# Substitutions in a minibinder against an ArnR1-like winged helix protein

The target was an ArnR1-like winged helix-turn-helix domain-containing protein from unclassified Candidatus Bathyarchaeota.

Target sequence: MSQGKPELSARRSKFQLSVEVLECIKSGEEKPTRIMYSCNLSWKSLKDILENLTEQGLLEETVIPGKKRSKRHYDITGKGENVLKYYRMVSGLIEVEGLRD

Starting binder sequence: SSKEIEKLIKMLEKILELMKKKKLSPEVIEAAEEALAVLRRNRHISSRRFRFKRMYANLFQFMIEALNEDDYDEEMMLIIFDDMLEDVLAAQ

Here is the predicted structure of the unmutated complex.
Amino acid sequence: MSQGKPELSARRSKFQLSVEVLECIKSGEEKPTRIMYSCNLSWKSLKDILENLTEQGLLEETVIPGKKRSKRHYDITGKGENVLKYYRMVSGLIEVEGLRD
Amino acid sequence: SSKEIEKLIKMLEKILELMKKKKLSPEVIEAAEEALAVLRRNRHISSRRFRFKRMYANLFQFMIEALNEDDYDEEMMLIIFDDMLEDVLAAQ
């Protein structure tokens, strides 16, 4: 099971990417193109993350009408907001302890 | 400013050439053609009004690479073309 080459701080874990996607959506980015660009993600990675976050109840997916095609719209849930809150709390504790790499 | 729009036009022309060569579905080809027509019609749009030129250049580059590697997704391509058409029309 190989997911690319290990490099110093070059790759982001799936958990980190999922948190970034949640933050992006919480900030008001509703279009997949904006999320791909803001998070520097491939479509396949974004699609997988969106599906997983929706399945876990961290996002809510709705289908809305578009001009020619229906569009998928994503909103962060209360559970998703809690995940962001806990992520920030844990990250702050590590930094306060003065872990210098 | 108009040089960035011309770059997008050139990239989309290349994308369309690749899509036709690889015989992608008529729906996605039509979406690309419509996006190209709208972009050409608006080649002189001000940079301030069309803020996402760099984003679309990056997305188009990914699309060219995906087409060359036979690793493309028509749903994603439709989303990109529809979003760009919407953004260009909103900036008119």

All structures and binding effects here are model predictions, and experiments might show something different.

## Design 1: D83L

Binder D83, on helix 4, rested against target K31 and T33 and hydrogen-bonded to T33. As I read the prediction, D83L was a large loss for binding. No reliable pose emerged, so there were no new contacts to interpret. Leucine offers neither charge nor a side-chain hydrogen bond, which may have mattered on this polar patch.

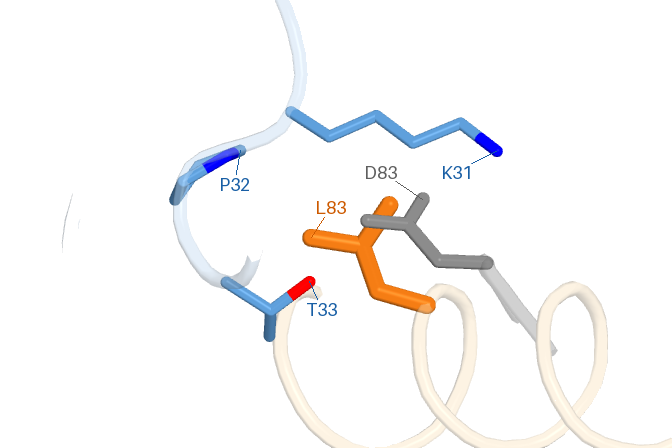
D83L beside target K31, P32 and T33, with the old side chain gray, the new one orange and target residues blue. These views use one predicted model apiece and draw its polar contacts as dashes; a bond that most other predictions lack is treated as absent in the text.

## Design 2: E86Y

Binder E86, also on helix 4, formed salt bridges with target K31 and K71. With E86Y in place, the binder was predicted to bind more loosely than the start. Tyrosine found no lasting partner, and binder E75 lost its bridge to target R72. A neutral ring probably could not replace an acid between lysines.

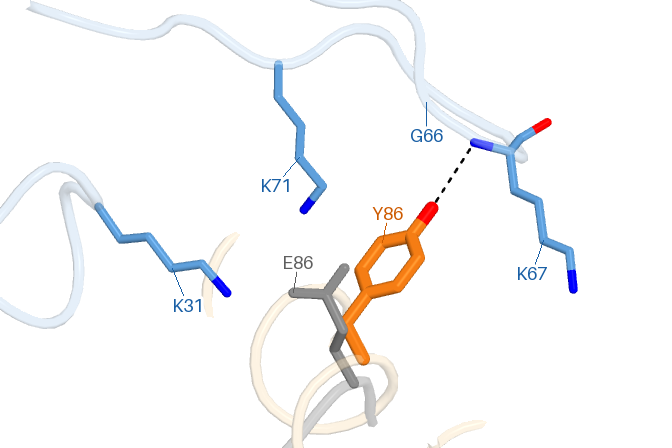
E86Y with target K31 and K71.

## Design 3: D73S

Binder loop residue D73 lay against target W43 and hydrogen-bonded to it. The D73S variant showed essentially unchanged predicted binding. Serine only grazed W43. Binder D83 gained a hydrogen bond to the target T33 backbone, while binder E75 and D87 lost bridges to target R72 and K31, respectively. The aspartate appeared dispensable, but the start remained the best design so far.

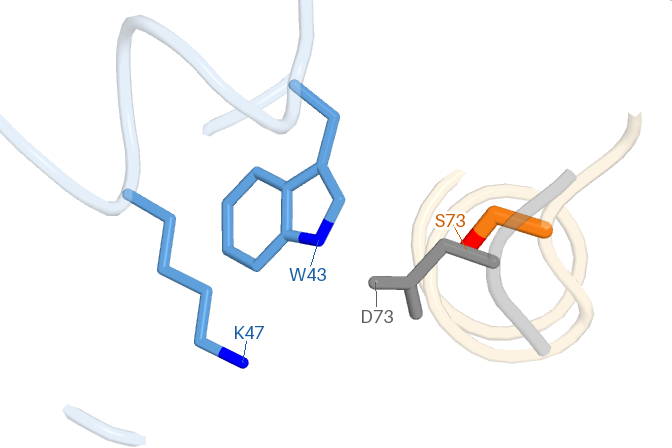
D73S with target W43 and K47.

## Design 4: D73I

D73I replaced the same partner of target W43 with a branched hydrophobic residue. The computed verdict was a loss. Isoleucine settled against target K44, and the salt bridges lost with serine disappeared again. Those losses therefore could not explain the difference; perhaps isoleucine suited this loop and its charged surroundings less well.

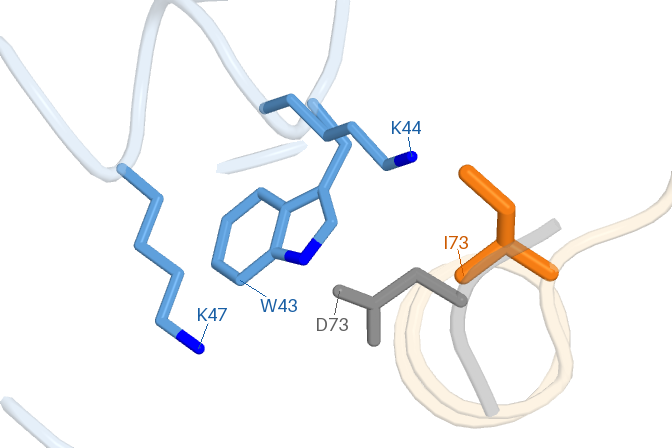
D73I with target W43, K44 and K47.

## Design 5: E27K+E34Y+M76Y

On binder helix 2, E27 and E34 bridged to target R69 and K68, respectively; M76 on helix 4 touched target W43. Predicted binding under these substitutions was severely impaired. Binder K27 still touched R69 and Y76 touched W43, but Y34 had no stable contact. Removing acids that faced basic residues was a plausible cause, although no substitution was tested alone.

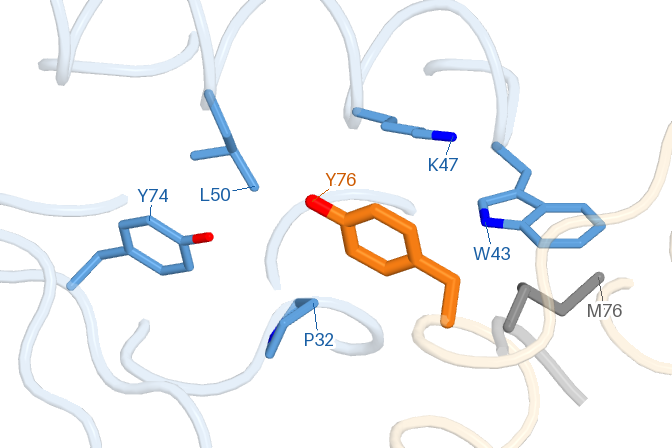
M76Y with target P32, W43 and K47.

## Design 6: D73I+I79F+I80Q

Binder D73 contacted target W43, while on helix 4, I79 sat against target P32 and W43 and I80 brushed target T33. I read this combination as a large predicted loss. Binder F79 retained only W43, Q80 leaned on T33, and I73 scarcely reached W43. Binder M55 and L59 lost contact with T33, suggesting disturbed packing. D73I had been unfavorable alone, and the others' shares remained unresolved.

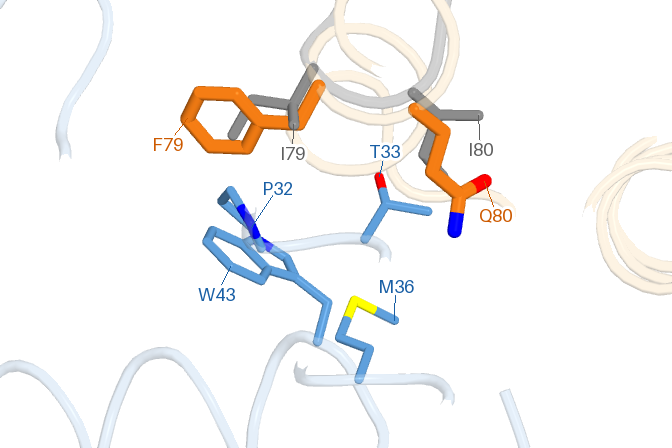
I79F+I80Q with target P32, T33, M36 and W43.

## Design 7: E27R+E34Q+F52I

Binder E27 and E34 paired with target R69 and K68, and binder loop residue F52 lay against target R34. With these substitutions, the binder was expected to bind far more loosely. Its R27 only skimmed K68 and R69, Q34 hydrogen-bonded to K68, and I52 hardly reached R34. Charge repulsion and loss of the aromatic ring could each have contributed.

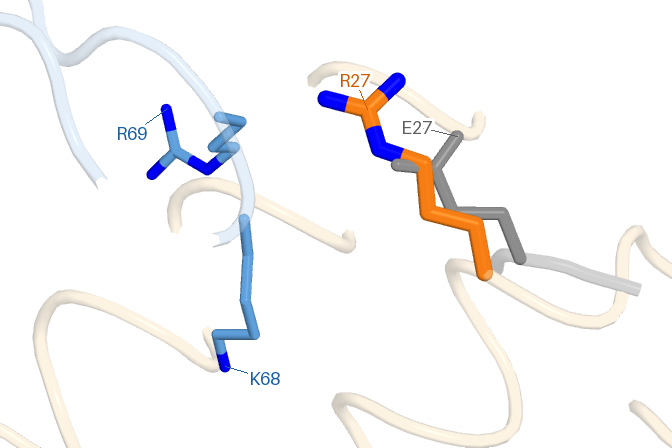
E27R with target K68 and R69.

## Design 8: F52Y

F52Y added a hydroxyl to the binder ring resting on target R34. This variant showed improved predicted binding and became the best design so far.

Tyrosine kept the R34 contact. Elsewhere, hydrogen bonds appeared from binder N58 to target Y37, binder E75 to target W43, and binder D83 to the target T33 backbone, while binder D73 left W43 and E75 lost its bridge to target R72. The benefit may have been indirect, since the ring's own contacts did not explain it.

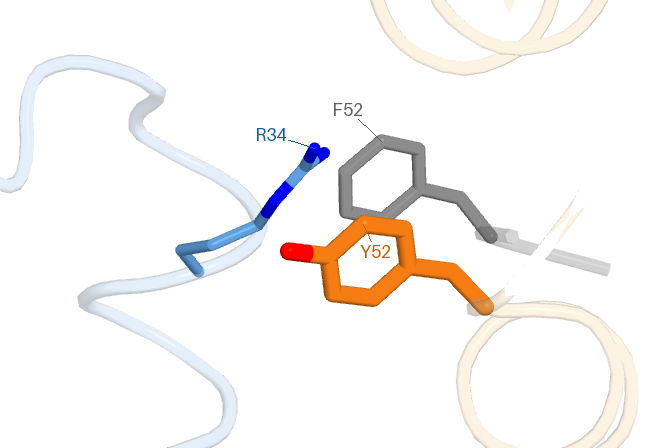
F52Y with target R34.

## Design 9: D83E

In the F52Y design, binder D83 touched target K31 and hydrogen-bonded to target T33, including its backbone. The modelled verdict on D83E was neutral, and it was not kept. Glutamate still touched these residues and bonded to T33, though not to its backbone. Unlike leucine, it apparently preserved the useful chemistry.

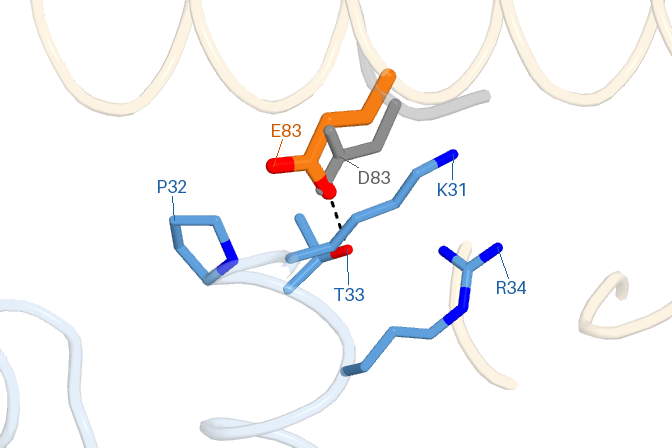
D83E with target K31, T33 and R34.

## Design 10: F62E

Binder F62, on helix 3, touched target M1. Predicted binding under F62E was preserved, leaving F52Y as the best design so far. Glutamate lay against target S42 and W43 and hydrogen-bonded to the W43 backbone. Binder D73 and E75 gained salt bridges, but binder N58 lost its bond to target Y37 and E75 left W43. Gains and losses may have cancelled.

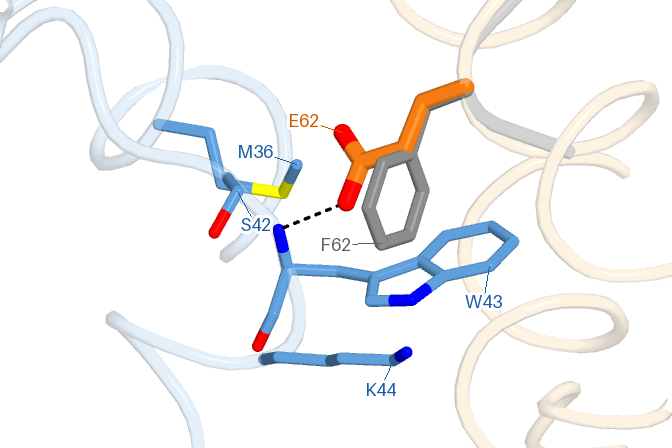
F62E near target S42, W43 and K44, with the old binder laid onto the new pose.

## Design 11: F62E+M76D+D83E

Binder F62 touched target M1, binder M76 touched target M1 and W43, and binder D83 engaged target K31 and T33. On my reading, the combination was a large predicted gain over F52Y alone. It became the best design so far, with Y52 retained.

The pose shifted. Binder E62 hydrogen-bonded to the backbone of target W43 and K44. Binder D76 hydrogen-bonded to W43 and formed a salt bridge with target K47, while binder E83 maintained the T33 bonds. Binder M55 and L59 now reached target M36, and Y52 reached target Y37.

An acid can both accept a hydrogen bond from tryptophan and pair with lysine, which probably suited position 76. F62E and D83E had each been neutral, but M76D was never tried alone, so its effect could not be separated from cooperation among them.

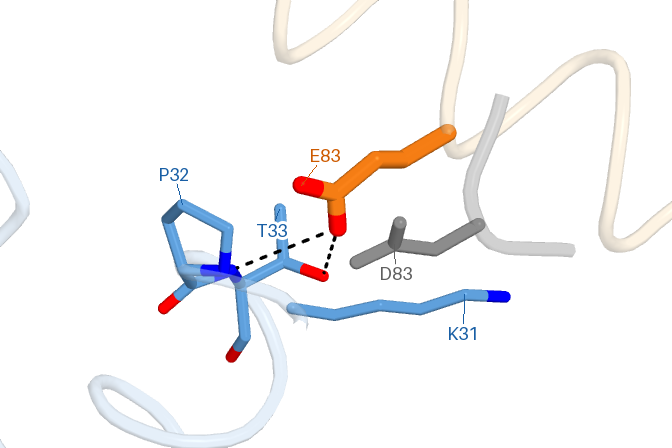
D83E with target K31, P32 and T33.

## Design 12: E86T

In the new best design so far, binder E86 still bridged target K31 and K71. Once E86T was introduced, the binder was predicted to bind more loosely. Threonine only brushed K31, and binder I79 lost contact with target W43. As with tyrosine, the missing negative charge was the likely cause.

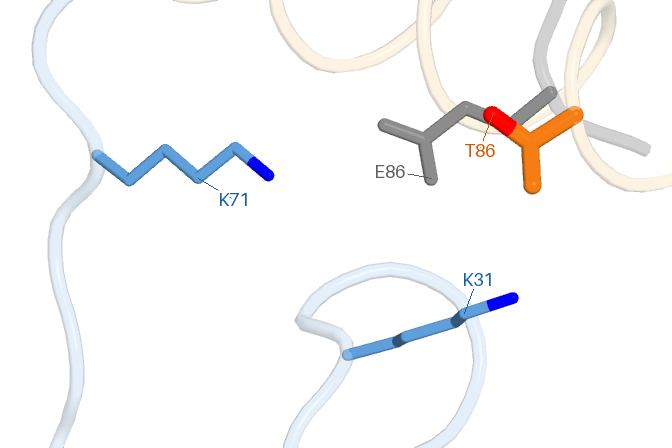
E86T with target K31 and K71.

## Design 13: Y56L

Binder Y56, on helix 3, made only glancing contact with target T33 and R34. The Y56L variant showed about the same computed binding and was not carried forward. Leucine had no persistent partner, and binder M55 slipped off target M36. Position 56 seemed peripheral.

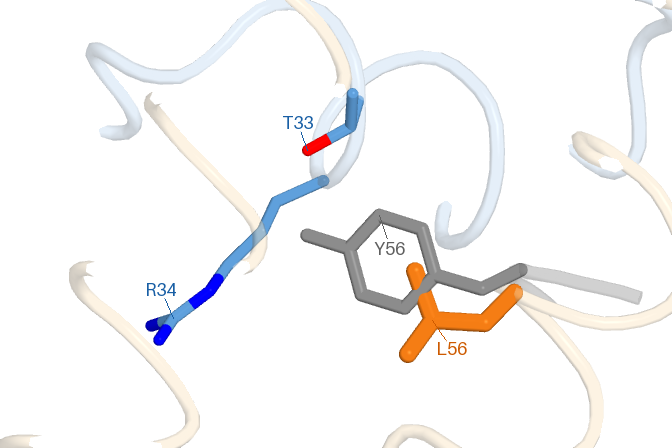
Y56L with target T33 and R34.

## Design 14: E27Q+I79M+E83A

Binder E27 bridged to target R69, I79 touched target W43, and E83 hydrogen-bonded to target T33. The predicted verdict was a loss. Binder M79 reached target P32, T33 and W43, but Q27 merely grazed R69, and A83 touched T33 without hydrogen bonding. Broader packing apparently did not offset the lost polar interactions, though individual effects were not isolated.

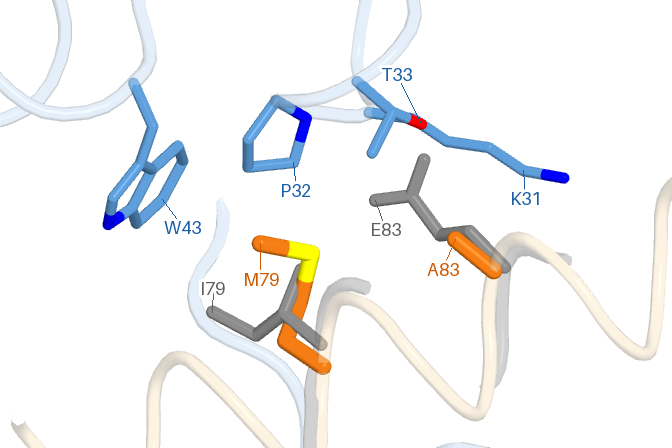
I79M+E83A with target K31, P32, T33 and W43.

## Design 15: E27Q+D71S+E86D

Binder E27 paired with target R69, loop residue D71 with target K44, and E86 with target K31 and K71. Modelled binding under these substitutions was greatly impaired. Binder Q27 and S71 made no salt bridges, and the shorter D86 kept only K71. Binder D87 also lost its K31 bridge, although D82 gained one to K71. Weakened charge pairing across the interface was the likely explanation.

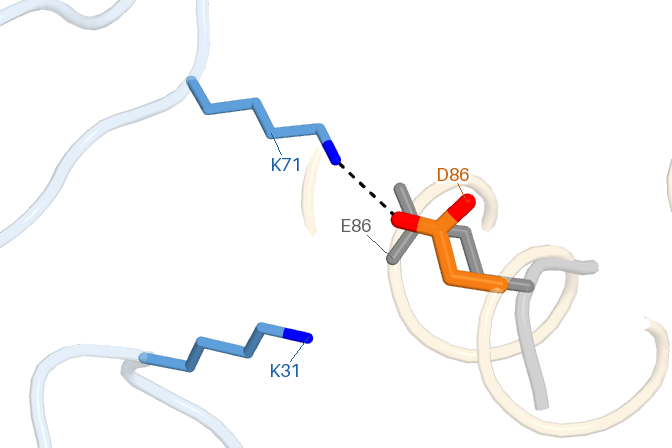
E86D with target K31 and K71.

## Design 16: E27D+D71Y+D82W

Binder E27 and helix 4 residue D82 bridged to target R69, and D71 to target K44. I took the result as a large predicted loss. Binder D27 and Y71 had no lasting contacts, while W82 lay against target K68 and R69. A new bridge from binder E86 to R69 apparently did not compensate. Aspartate may have been too short at position 27, but any of the substitutions could have contributed.

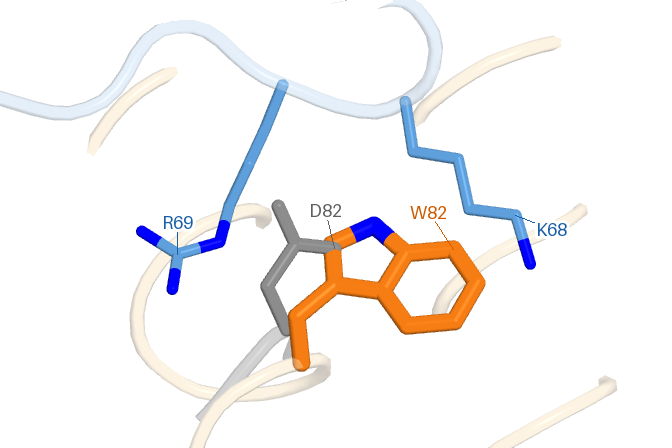
D82W with target K68 and R69.

## Design 17: Y52F

Binder Y52 now rested on target R34 and Y37 and hydrogen-bonded to R34. With Y52F, the binder was predicted to bind about as before, so tyrosine stayed. Phenylalanine kept the packing without the hydrogen bond. The hydroxyl had helped in the starting design, but in this pose the ring seemed sufficient.

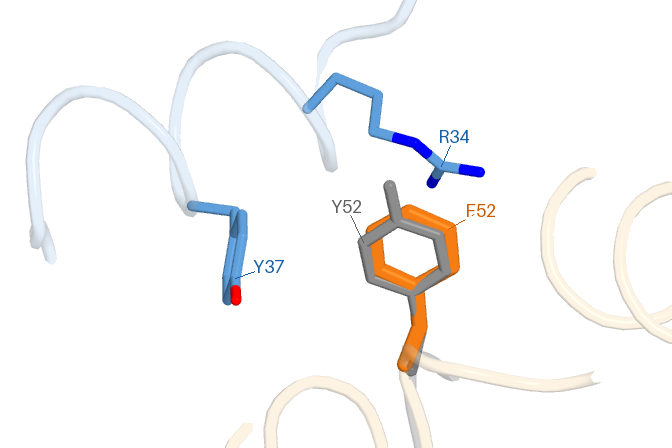
Y52F with target R34 and Y37.

## The final design and what the predictions favored

The best design overall was design 11, carrying F52Y+F62E+M76D+D83E. Its interface was confidently modelled, and its predicted binding was far better than the start's.

Final binder sequence: SSKEIEKLIKMLEKILELMKKKKLSPEVIEAAEEALAVLRRNRHISSRRFRYKRMYANLFQEMIEALNEDDYDEEDMLIIFDEMLEDVLAAQ

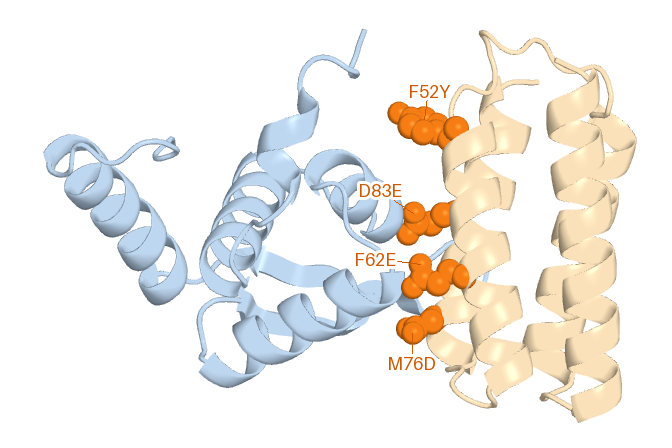
The final complex, with the target pale blue, the binder pale orange and the side chains of F52Y+F62E+M76D+D83E as orange spheres.

The predictions favored an acidic binder face against the target's lysines and arginines. The clearest evidence was for glutamate at binder position 86, reaching target K31 and K71, and either acid at 83, hydrogen-bonding to target T33. Binder E62 and D76, introduced together with E83, suited the target patch around W43, K44 and K47. Binder E27, E34, D71 and D82 supplied further salt bridges but were changed only in combinations; D87 bridged too and was never varied.

The favored design also kept an aromatic ring at binder position 52 against target R34 and Y37, and hydrophobic binder residues M55, L59, I79 and I80 over target T33, M36 and W43. Binder position 56 tolerated leucine, and 73 tolerated serine. The predictions argued against isoleucine at 73, uncharged residues at 83 or 86, and combinations that removed, reversed or shortened the acids facing the target's basic residues.